Student: The target is an alpha-glucosidase C-terminal domain-containing protein from Eubacteriales: MSIISVNLLNTDGVYELLDAENEKIYAYLRKGEKESLIVLCNFTDETVEYEVDESVKAERSKLVISNYKDAPEKFASKITMKPYGAYVYYTK

The starting minibinder is: NEEEERLRKQRRQKRRIRKFAPRMMRYWIRILKEAKKEEGESPEELVEFLTLLFEVVIDGLTGGDDDDEEEKKKFVKKMEKLYEEGAKELLSQ

In silico complex, binder last:
């Protein structure tokens, strides 16, 4: 996945907020026809265990952006989010 | 109706998160600077990661046409300044 492809999907994909009431986690999708970005951000200084809704499917996923080098390479609906961690997954 | 209420919730959450975004940006810069010092990561690669994080987060927080344009401009300007300072620090020795 190239940086150019991530930028195009982030600007052209359909935006869908996933958890509008969550005060700790900013989570949204950018959905194209065959591809999606899953964007998860922890806005707290605490480690947060977060569960993304099961309707978000990501069989072929890859981490494309994170501020933590040990971030999981594959998306899983249950994710441990480190303080102020950003986790962006590309999926097909 | 449901779509209008969904959009109002999104706008409210985005506005709330914008208040914390500068703190998050500063933390990202700190983490990347530590990776530079401890792991010998390429400064240029770290700036590339910071750039992508900045673009993804800012785009997500400033989307939509029903927000106050002046508030959006002030937010973007503040975040751009933090990004530029962080990139300079990552590129410096």
């Amino acid at each position: 996945m190239s940086i150019i492809s991530v930028n195009l999907l982030n600007t052209d994909g359909v935006y869908e907020l996933l958890d509008a009431e969550n005060e700790k986690i900013y989570a949204y999708l950018r959905k194209g026809e065959k591809e999606s970005l899953i964007v998860l951000c922890n806005f707290t200084d605490e480690t947060v265990e977060y569960e993304v809704d099961e309707s978000v499917k990501a069989e072929r996923s890859k981490l494309v952006i994170s501020n933590y080098k040990d971030a999981p390479e594959k998306f899983a609906s249950k994710i441990t989010m480190k303080p102020y961690g950003a986790y962006v997954y590309y999926t097909k | 109706n449901e779509e209008e209420e969904r959009l109002r919730k999104q706008r409210r959450q985005k506005r709330r998160i914008r208040k914390f975004a500068p703190r998050m940006m500063r933390y990202w810069i700190r983490i990347l600077k530590e990776a530079k010092k401890e792991e010998g990561e390429s400064p240029e690669e770290l700036v590339e990661f910071l750039t992508l994080l900045f673009e993804v987060v800012i785009d997500g927080l400033t989307g939509g046409d029903d927000d106050d344009e002046e508030e959006k401009k002030k937010f973007v300007k503040k975040m751009e300044k933090l990004y530029e300072e962080g990139a300079k620090e990552l590129l410096s020795q």

Where do they meet?

Tutor: The binder's first helix runs past target Leu17, Tyr26, Phe43, Tyr84 and Asn67, while its second reaches target Ile3, Tyr28 and Arg30. All structures and binding effects here are computed predictions, not measurements.

Student: Binder Ile17, in the first helix, rests against target Tyr26 and Phe43. The change I17F would impair recognition. True?

Tutor: Not true; predicted recognition improves greatly, and this candidate becomes the running best. Phe17 keeps both contacts and adds target Glu23, Lys24 and Ile25, so the ring probably fills this pocket more completely.

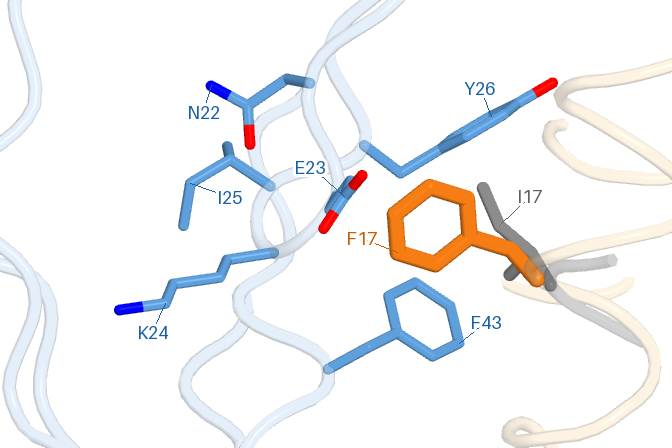
I17F beside target Glu23, Lys24, Ile25, Tyr26 and Phe43, with the old side chain gray, the new one orange and target residues blue. Here and below, any dashes link polar atoms that lie close in one sampled model; the text follows the consensus of the predictions, so the two can differ.

Student: Binder Glu39, late in that helix, forms a salt bridge with target Lys69. What is the net effect of E39W?

Tutor: A large predicted loss in binding. Trp39 only grazes the lysine, and giving up the charge pair is the likely cost.

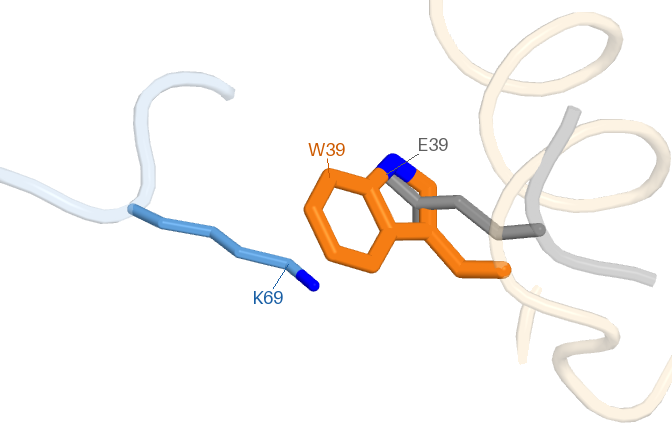
E39W beside target Lys69.

Student: In the first helix, binder Gln13 touches target Leu17, Ala20 and Tyr26 and hydrogen-bonds to the backbone of Asn22. Is Q13N favourable?

Tutor: No, it is predicted to be unfavourable. Asn13 bonds to the backbone of target Ala20 but loses the packing, perhaps because its shorter side chain offers too little nonpolar surface.

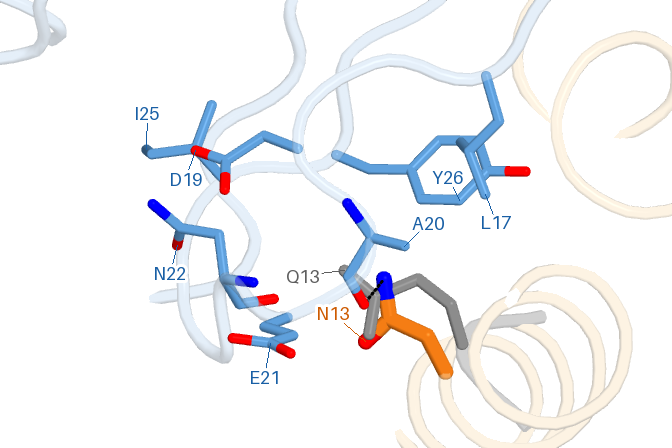
Q13N among target Leu17, Ala20, Asn22 and Tyr26.

Student: I'm worried that Q13T, replacing the same glutamine, might wreck binding. Should I be?

Tutor: No, it seems to leave predicted binding alone. Thr13 also bonds to the backbone of target Ala20, but retains the packing against Leu17, Ala20 and Tyr26. That suggests packing matters more than length here. Ties are not carried forward, so binder Gln13 stays.

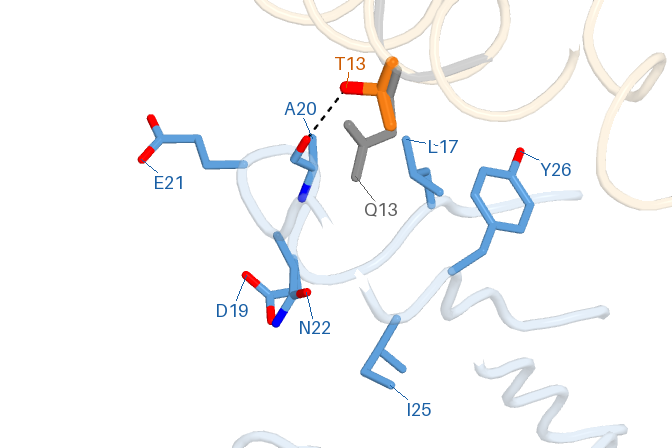
Q13T among target Leu17, Ala20, Asn22 and Tyr26.

Student: Binder Phe17 lies against target Glu23 through Tyr26, plus Phe43. True or false: F17Y binds less tightly than the running best.

Tutor: True, it is predicted to bind far less tightly. Tyr17 hydrogen-bonds to the target backbone from Asn22 through Ile25, but stops packing against Ile25. Those bonds may not repay the cost of stripping water from a hydroxyl and fitting it in.

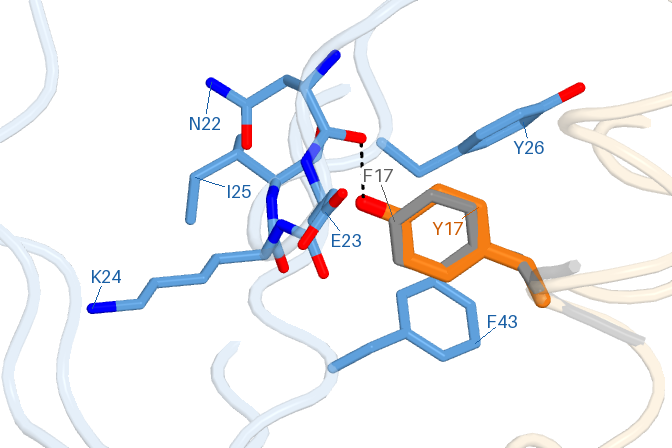
F17Y beside target Asn22 through Tyr26 and Phe43.

Student: F17N, replacing that same ring, would impair recognition. True?

Tutor: True, modelled recognition is severely impaired. Asn17 touches only target Phe43, so this small polar residue probably leaves much of the pocket empty.

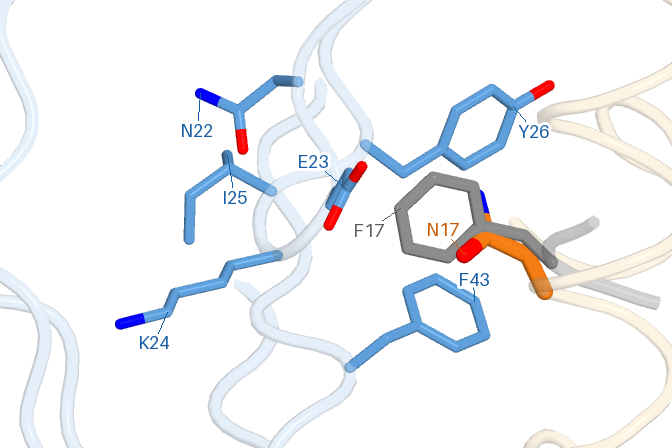
F17N beside target Asn22 through Tyr26 and Phe43.

Student: Binder Gly64, in a loop, just brushes target Tyr15. What is the net effect of G64Y?

Tutor: A large loss in computed binding. Tyr64 finds no lasting partner, and binder Tyr27 loses its hydrogen bond to target Tyr68. The contacts explain little; the loop may need glycine's backbone freedom.

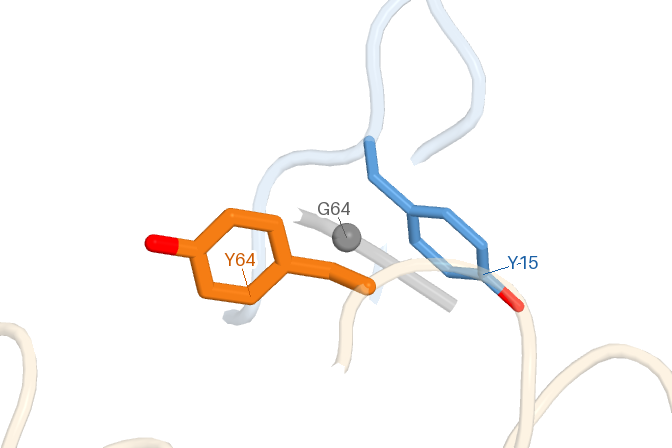
G64Y near target Tyr15.

Student: Its loop neighbour Gly63 grazes target Tyr15 and Arg30. Could you say whether G63F is favourable?

Tutor: It is predicted to be neutral. Phe63 settles against target Tyr15, while binder Lys14 and Gly60 lose their contacts with that residue. Gains and losses may cancel.

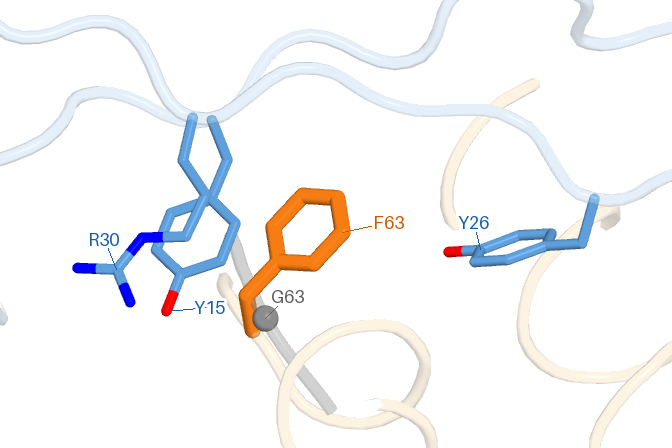
G63F near target Tyr15, Tyr26 and Arg30.

Student: Binder Met24, in the first helix, nestles against target Cys41, Phe43 and Tyr84. Should I worry about M24D?

Tutor: Yes, binding is predicted to worsen sharply. Asp24 still touches both rings but loses the cysteine, and placing a charge against this largely nonpolar patch is probably costly.

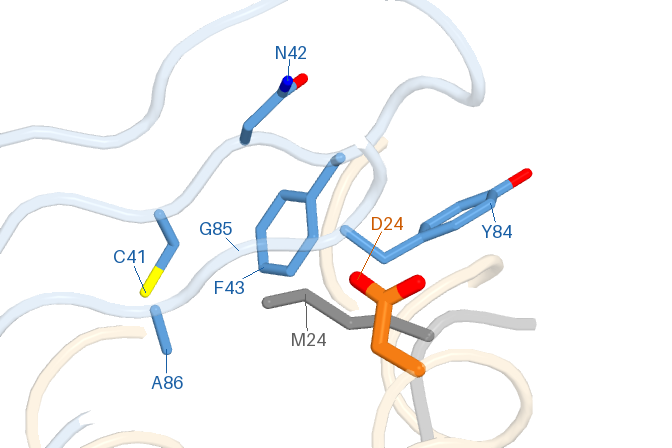
M24D among target Cys41, Phe43 and Tyr84.

Student: Binder Ile31, further along that helix, has no consistent target contact in the running best. True or false: I31Q binds less tightly.

Tutor: False; it is predicted to bind more tightly, and this candidate, which keeps I17F, becomes the running best. Gln31 touches target Asn67 and hydrogen-bonds to it. An amide probably suits this polar neighbour better than a hydrocarbon does.

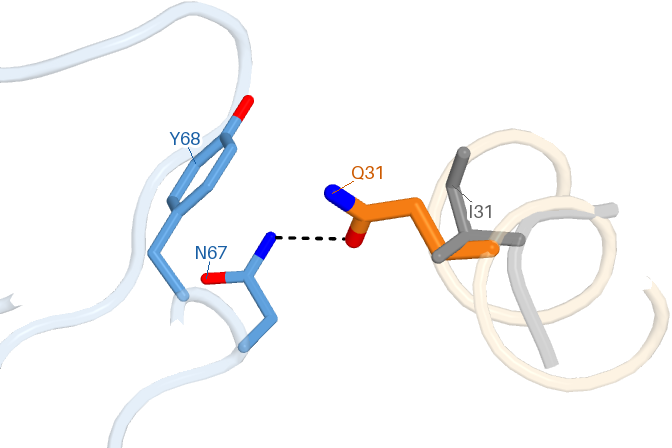
I31Q beside target Asn67 and Tyr68.

Student: Binder Phe20, also in the first helix, now scarcely reaches target Phe43. F20R would impair recognition. True?

Tutor: Not true; predicted recognition stays steady. Arg20 lies against target Phe43 and bonds to its backbone, but the added contacts bring no evident benefit.

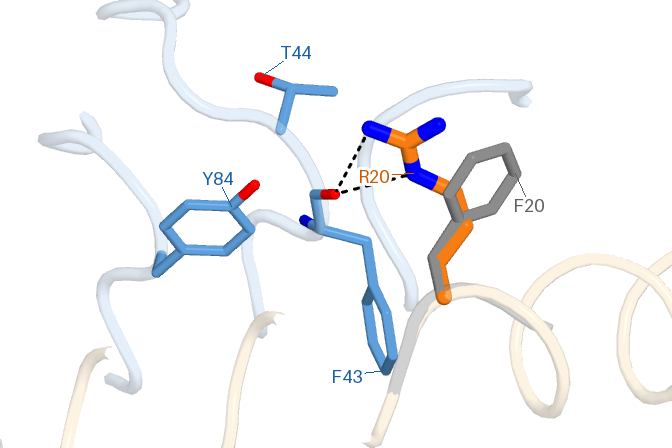
F20R near target Phe43, Thr44 and Tyr84.

Student: Binder Phe17 still contacts target Glu23 through Tyr26 and Phe43. What is the net effect of F17W?

Tutor: A large loss in expected binding. Trp17 keeps target Ile25, Tyr26 and Phe43 and reaches Leu17, but gives up Glu23 and Lys24. The bigger ring probably cannot sit as phenylalanine does.

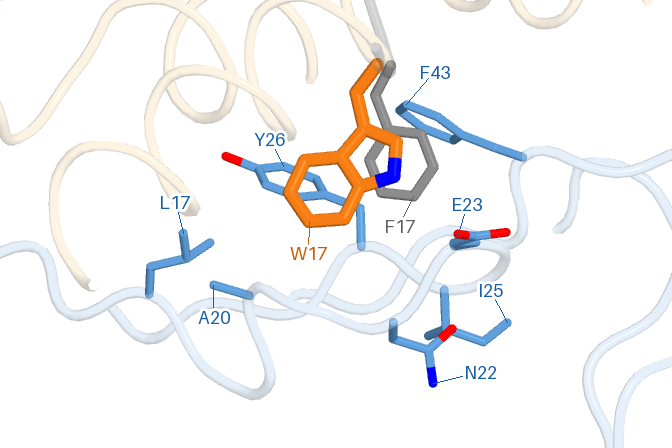
F17W among target Leu17, Glu23, Ile25, Tyr26 and Phe43.

Student: Binder Gln10, early in the first helix, leans on target Leu17. Is Q10I favourable?

Tutor: Neither favourable nor harmful, by prediction. Ile10 touches the same leucine, so extra hydrophobicity apparently adds little.

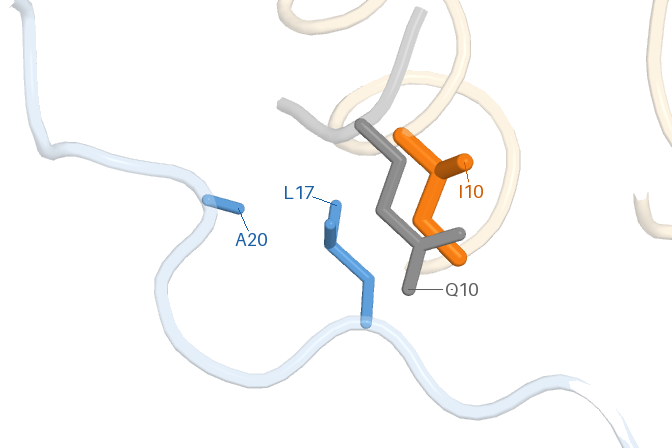
Q10I near target Leu17 and Ala20.

Student: Binder Leu52, in the second helix, contacts target Ile3 and Ile4. I'm worried L52I might ruin binding. Should I be?

Tutor: No, modelled binding hardly moves. Ile52 keeps target Ile4 and trades Ile3 for Ile65, plausibly an even exchange of nonpolar contacts.

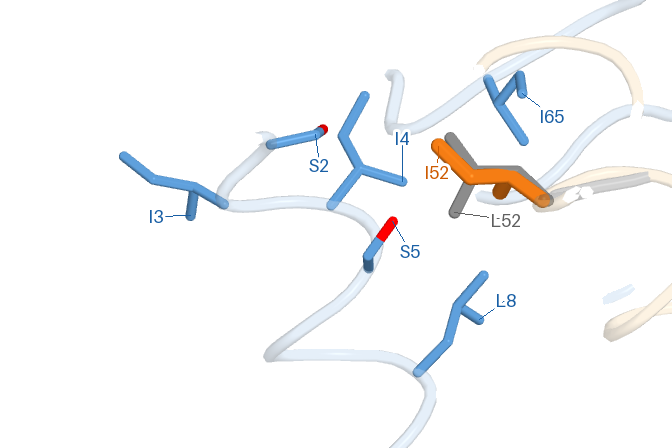
L52I among target Ile3, Ile4 and Ile65.

Student: Binder Met24 now rests on target Phe43 and Tyr84. True or false: M24W binds less tightly than the running best.

Tutor: True, predicted binding is weaker. Trp24 keeps both contacts and bonds to the backbone of target Tyr84. However, binder Tyr27 and Gln31 lose their hydrogen bonds to target Tyr68 and Asn67, respectively, suggesting that the bulk disturbs its neighbours.

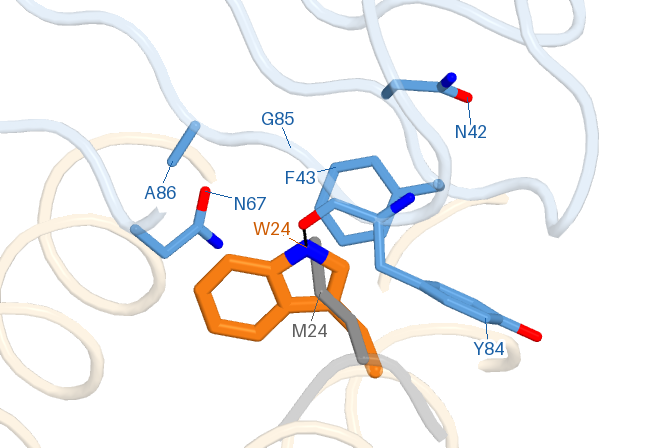
M24W among target Phe43, Asn67 and Tyr84.

Student: Binder Tyr27, in the first helix, hydrogen-bonds to target Tyr68 and lies against Tyr84. Y27F would impair recognition. True?

Tutor: Not true; computed recognition is about the same. Phe27 loses the bond but keeps the contact with target Tyr84, so the hydroxyl appears dispensable.

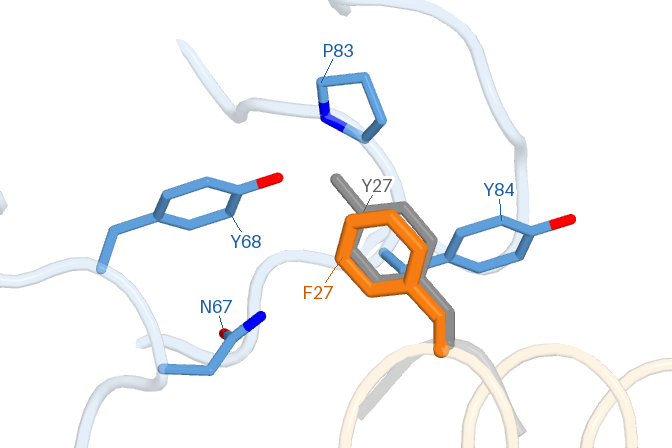
Y27F beside target Tyr68 and Tyr84.

Student: Which candidate is best overall?

Tutor: The one carrying I17F and I31Q, which has a confidently modelled interface and is predicted to bind far better than the start: NEEEERLRKQRRQKRRFRKFAPRMMRYWIRQLKEAKKEEGESPEELVEFLTLLFEVVIDGLTGGDDDDEEEKKKFVKKMEKLYEEGAKELLSQ

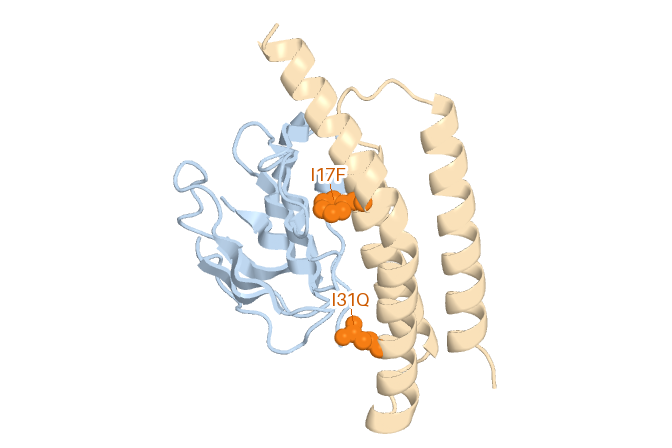
The final complex, with the target pale blue, the binder pale orange and the side chains from I17F and I31Q as orange spheres.

Student: What does this target want from a binder?

Tutor: The predictions favour phenylalanine at binder position 17, against target Glu23 through Tyr26 and Phe43, and glutamine at 31 to pair with target Asn67. They also favour keeping binder Met24 on the aromatic patch, Glu39 opposite target Lys69, glycine at 64, and a residue at 13 that preserves packing, such as glutamine or threonine.

Binder positions 10, 20, 27, 52 and 63 each tolerate the one alternative tried. The predictions argue against tyrosine, tryptophan or asparagine at 17, asparagine at 13, negative charge or extra bulk at 24, and a large aromatic residue at 39 or 64.